The target was uS9, a protein of the small ribosomal subunit. Its site was mainly a beta-sheet face of aromatic, polar and basic side chains, bordered by loops and a helix.

Target sequence: MAENQNYGTGRRKSSSARVFIKPGSGKIVINQRELDVYFGRETSRMIVRQPLELVELTDKLDLYVTVKGGGISGQAGAIRHGITRALIEYDETLRPALRAAGFVTRDARRVERKKIGLHKARRRPQYSKR

The starting design was a 65-residue minibinder with two helices joined by a long acidic loop: SLSREEMMEMLRMMIPMVRAELRRQLSGEEEEEEEEEEEYEYFTPEENIEAIEEWISRLRELEAQ

All structures and changes in binding described here were computed from predicted interfaces, and none was measured.

## Mutant 1: E47W

E47W was predicted to be harmful. Binder Glu47, in the second helix, had formed a salt bridge with target Arg11 and a backbone hydrogen bond to Arg18. The mutant could not be placed reliably, perhaps because a bulky, neutral ring suited this basic patch poorly. The starting design remained the baseline.

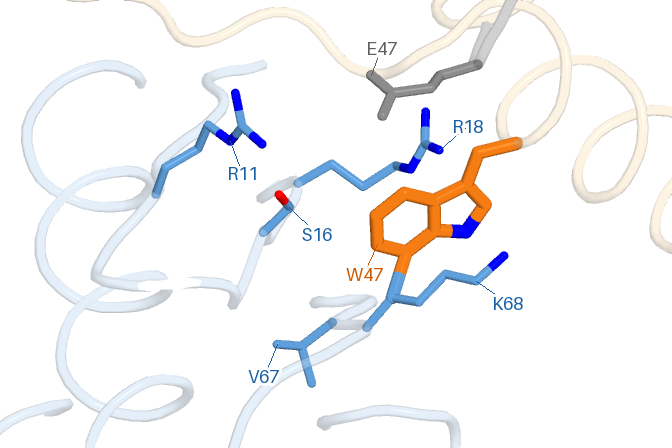
E47W, with the old side chain gray, the new one orange, and target residues including Arg11, Ser16 and Arg18 blue. These views use one predicted model apiece and draw its polar contacts as dashes; a bond that most other predictions lack is treated as absent in the text.

## Mutant 2: L11Y

With L11Y, the modelled interface improved. Leu11, in the binder's first helix, had lacked a steady partner, whereas tyrosine, longer and tipped with a hydroxyl, hydrogen-bonded to target Gln32. Binder Glu6 also gained a salt bridge with target Lys27. Both links probably helped, and this mutant became the baseline.

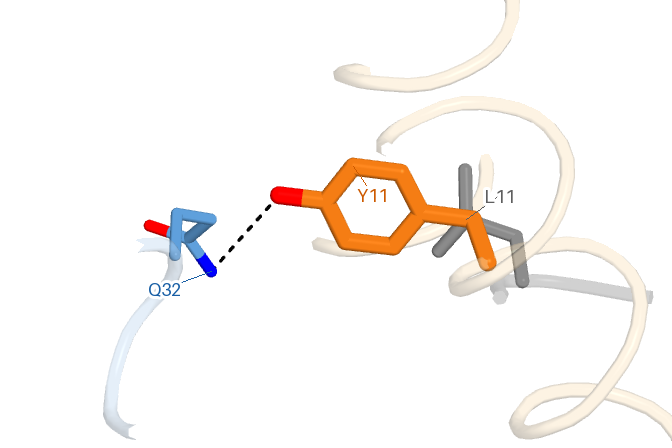
L11Y beside target Gln32.

## Mutant 3: M17F+F43R

The modelled interface deteriorated sharply with M17F+F43R, and the pair was dropped. Binder Met17, in the first helix, had rested against target Gln5, Asn6, Tyr7 and Phe20, while Phe43, in the binder's loop, had covered target Thr9, Ser16, Ala17 and Arg18. No dependable arrangement emerged afterwards. An arginine facing target Arg18 may have been repelled, but neither substitution was tested alone.

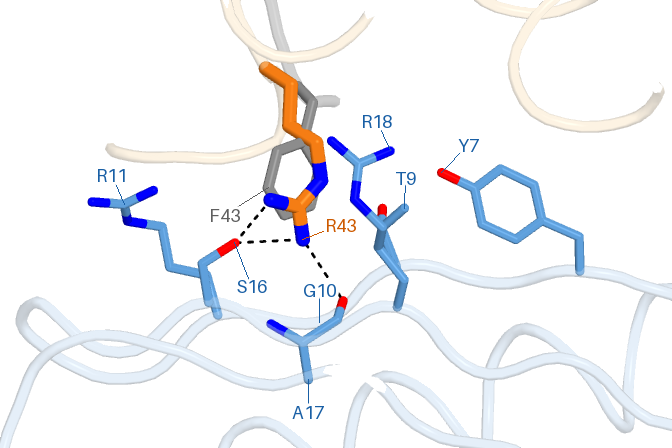
F43R among target residues including Thr9, Ser16, Ala17 and Arg18.

## Mutant 4: L2F+M10S

L2F+M10S was harmful in the prediction and was set aside. Near the binder's N-terminus, Phe2 touched target Val29 and Gln32 just as leucine had. In the first helix, Ser10 kept methionine's contact with target Tyr64 and replaced its packing against Gln32 with a hydrogen bond. However, the binder shifted, and its Glu9 lost a salt bridge with target Lys22. That loss, or serine's smaller surface, may have outweighed the new bond.

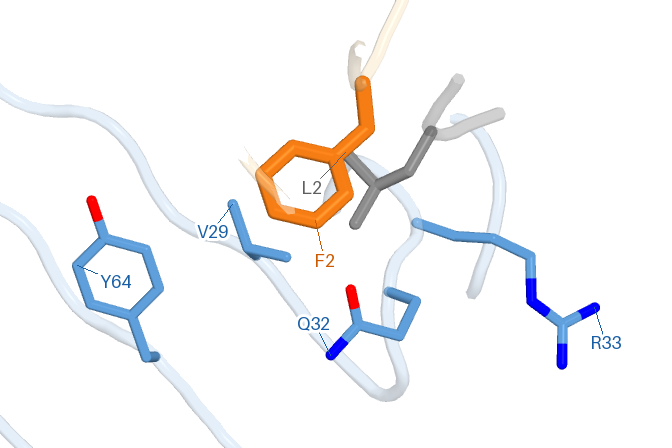
L2F with target Val29, Gln32, Arg33 and Tyr64.

## Mutant 5: M14L+F43L

M14L+F43L was predicted to be very harmful, so the baseline stood. Binder Met14, in the first helix, had lain against target Phe20 and Thr66, and binder Phe43 against the strands carrying target Thr9 and Arg18. With two leucines, the binder found no convincing placement. Both positions stayed hydrophobic, which suggested that shape mattered at one or both.

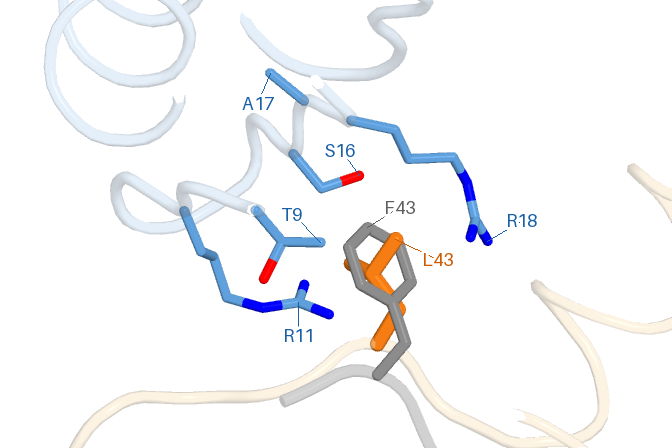
F43L near target Thr9, Arg11, Ser16, Ala17 and Arg18.

## Mutant 6: P16R+M17L

P16R+M17L improved the modelled interface, and both substitutions were carried forward. In the binder's first helix, Pro16 had made no lasting contact, but Arg16 hydrogen-bonded to target Gln5. Leu17 retained methionine's contacts with target Gln5, Tyr7 and Phe20, giving up Asn6. The binder moved, bringing its Leu2 against target Lys27 and its Met13 against target Lys22. Removing proline may also have steadied the helix, though the contributions could not be separated.

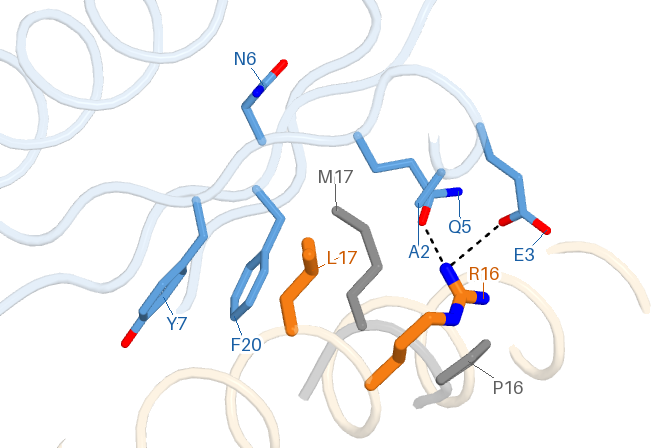
P16R+M17L with target residues including Gln5, Asn6, Tyr7 and Phe20.

## Mutant 7: M10F+M14W

With M10F+M14W, the modelled interface deteriorated greatly. The binder's Met10 had touched target Tyr64, and its Met14 target Phe20 and Thr66, but the mutant's position was too uncertain to assign contacts. Two rigid rings may have been too much where flexible chains had fitted. Both methionines were kept.

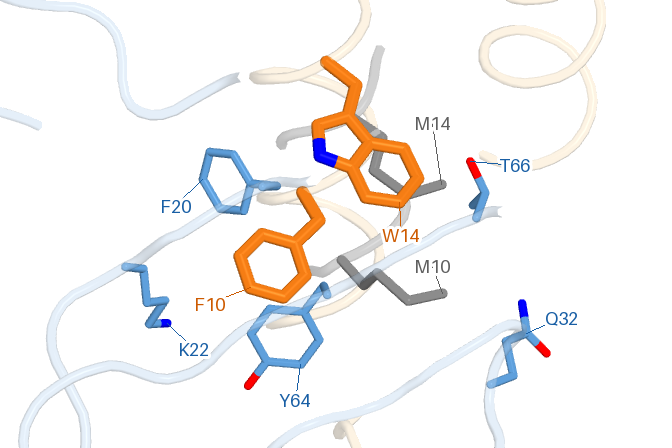
M10F+M14W with target residues including Phe20, Tyr64 and Thr66.

## Mutant 8: M7R

M7R was predicted to be harmless. Binder Met7, in the first helix, had only grazed target Gln32, and arginine hydrogen-bonded to it. As the binder shifted, its Met10 also met Gln32, and its Tyr42 gained packing and a hydrogen bond with target Arg85. The contacts did not explain the lack of benefit, and the baseline stayed.

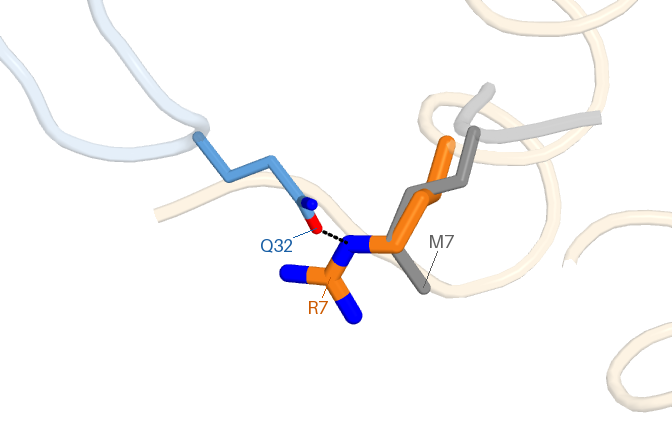
M7R beside target Gln32.

## Mutant 9: E36S+E37M

E36S+E37M left the modelled interface about as good as before and was not retained. Neither position in the binder's loop engaged the target steadily, before or after. The binder shifted and its Glu9 lost the salt bridge to target Lys22, suggesting that this bridge was dispensable here.

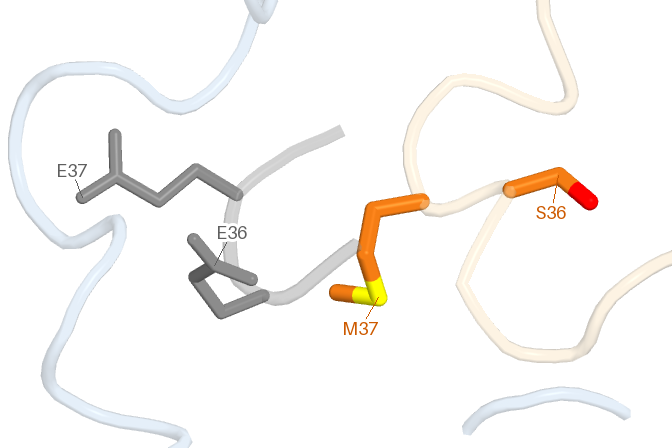
E36S+E37M, with the old binder laid onto the new pose and no target residue near enough to draw.

## Mutant 10: Y40W

The prediction for Y40W was neutral, leaving the baseline in place. Tyr40, in the binder's loop, had leaned on target Arg85, whereas tryptophan found no regular partner. The binder moved, and its Leu2 left target Lys27. Neither contact appeared essential.

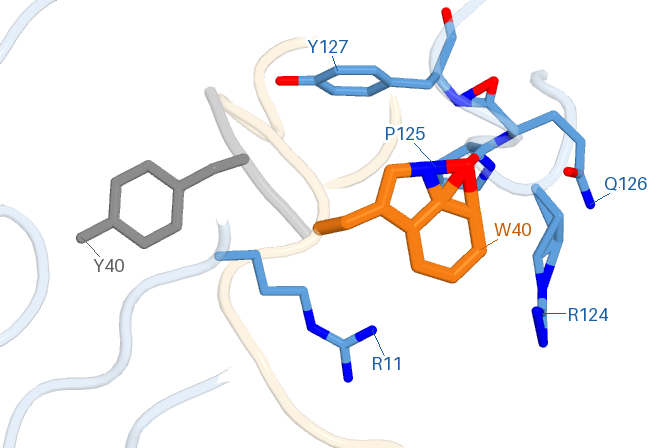
Y40W with target Arg11 and Arg124 through Tyr127, the old binder laid onto the new pose.

## Mutant 11: E9D+L17Y

The modelled interface deteriorated with E9D+L17Y, and the pair was discarded. In the binder's first helix, Asp9 lost glutamate's salt bridge to target Lys22, presumably for lack of reach. Tyr17 kept leucine's contacts with target Tyr7 and Phe20 but traded Gln5 for Asn6. The binder shifted, and its Arg16 lost the hydrogen bond to target Gln5. Since mutant 9 had tolerated losing the bridge, the disturbance around Gln5 seemed the likelier cause.

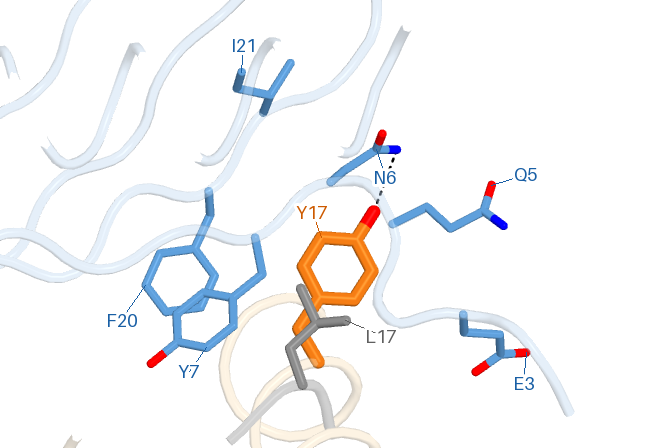
L17Y among target residues including Gln5, Asn6, Tyr7 and Phe20.

## Mutant 12: N48I

N48I was predicted to be severely harmful. Binder Asn48, in the second helix, had hydrogen-bonded to target Arg18. Isoleucine, whose side chain cannot form such a bond, made no steady contact, and the binder moved. This single substitution pointed to a polar anchor, and asparagine was kept.

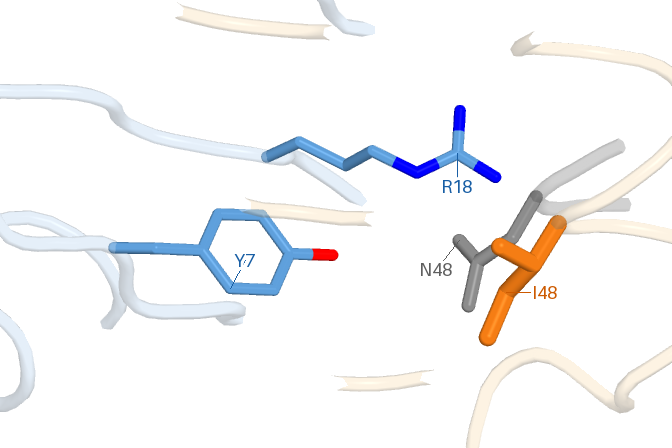
N48I with target Tyr7 and Arg18.

## Mutant 13: E37N+Y40E

E37N+Y40E was predicted to be helpful and became the baseline. Position 37 in the binder's loop still had no steady partner. As the binder shifted, Glu40 replaced tyrosine's packing against target Arg85 with a backbone hydrogen bond to it. Moving a negative charge along the loop may have suited this basic target, but neither substitution could be credited alone.

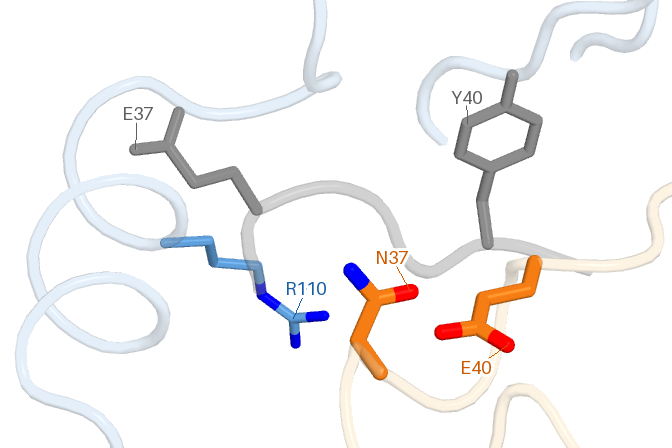
E37N+Y40E with target Arg110, the old binder laid onto the new pose.

## Mutant 14: M7R+M14F

M7R+M14F made little predicted difference and was not adopted. Binder Arg7 brushed target Gln32, where methionine had by then had no steady contact, and Phe14 added target Tyr64 to methionine's partners, Phe20 and Thr66. With a shift, binder Ser1 gained a backbone hydrogen bond to target Glu34, Met10 touched target Gln32, and Tyr42 hydrogen-bonded to target His81. Again, added contacts brought no evident advantage.

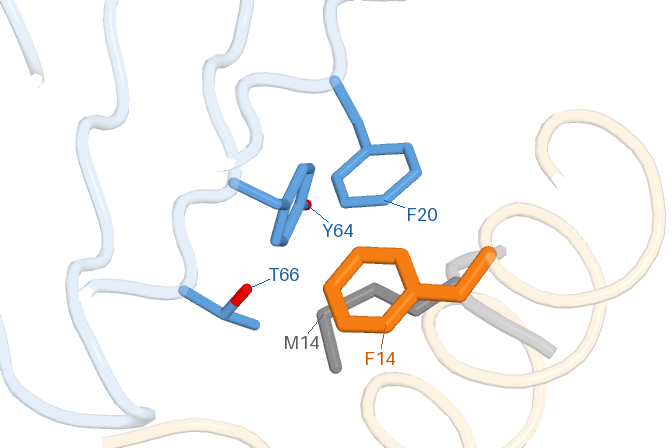
M14F with target Phe20, Tyr64 and Thr66.

## Mutant 15: L2Y

L2Y made the modelled interface deteriorate, so leucine stayed. Binder Leu2 had now been sitting against target Val29 and Tyr64. Tyrosine kept Val29 but exchanged Tyr64 for Lys27. A compact aliphatic side chain may have fitted better, consistent with mutant 4, although that had carried a second substitution.

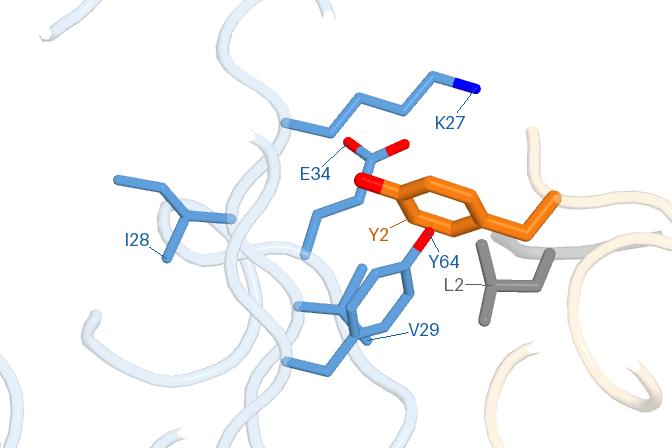
L2Y near target residues including Lys27, Val29 and Tyr64.

## Mutant 16: M14F+E41N

M14F+E41N was harmless in the model. Binder Phe14 again reached target Tyr64 as well as Phe20 and Thr66. In the binder's loop, Asn41 skimmed target Thr9 and Arg85, where glutamate had lacked a steady partner. Binder Trp55 lost its contact with target Phe20, possibly cancelling these gains, and the baseline held.

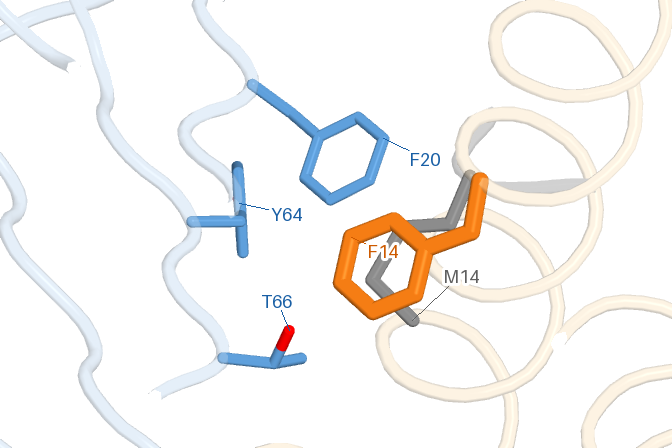
M14F beside target Phe20, Tyr64 and Thr66.

## Mutant 17: M14F+I56E

With M14F+I56E, the modelled interface neither improved nor deteriorated appreciably, and the pair was not kept. Position 56, in the binder's second helix, had no steady contact with either side chain. Binder Phe14 once more added target Tyr64, while the binder shifted and its Trp55 left target Phe20, suggesting another even trade.

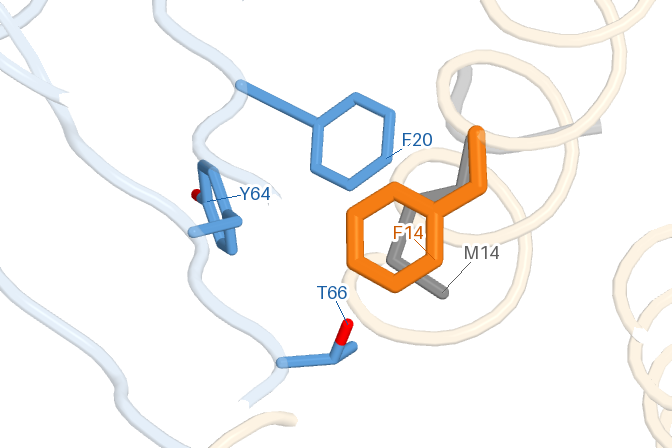
M14F and the target's Phe20, Tyr64 and Thr66.

## What the predictions favored

The best design was mutant 13, carrying L11Y+P16R+M17L+E37N+Y40E. Its interface was predicted with confidence and was far better than the starting one.

Final sequence: SLSREEMMEMYRMMIRLVRAELRRQLSGEEEEEEEENEEEEYFTPEENIEAIEEWISRLRELEAQ

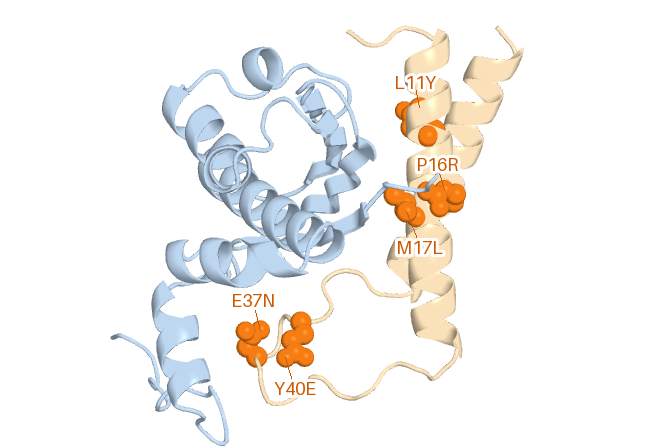
The whole final complex, with the target pale blue, the binder pale orange and the side chains that differ from the start as orange spheres.

The predictions favored a hydrophobic face on the binder's first helix, with Met10, Met13, Met14, Leu17 and Val18 covering target Tyr7, Phe20 and Tyr64, and with binder Leu2 beside target Val29. Around it they favored polar side chains with reach: binder Tyr11 to target Gln32, Arg16 to target Gln5, and Glu6 to target Lys27.

A second patch centred on target Arg18, which received packing from binder Phe43 and Trp55 and hydrogen bonds from binder Asn48 and Glu47, the latter involving backbone. Nearby, binder Tyr42 lay against target Thr9 through Arg11 and His81, and binder Glu40 met target Arg85.

The predictions argued against hydrophobic replacements for binder Glu47 or Asn48 and against an aromatic ring at position 2. Less certainly, because the substitutions came in pairs, they disfavored replacing binder Phe43 or Met10, or putting a ring at position 17. Binder position 14 tolerated phenylalanine, whereas leucine and tryptophan appeared there only in very harmful pairs. Overall, the predictions favored preserving the fit of both patches while adding polar contacts at their edges.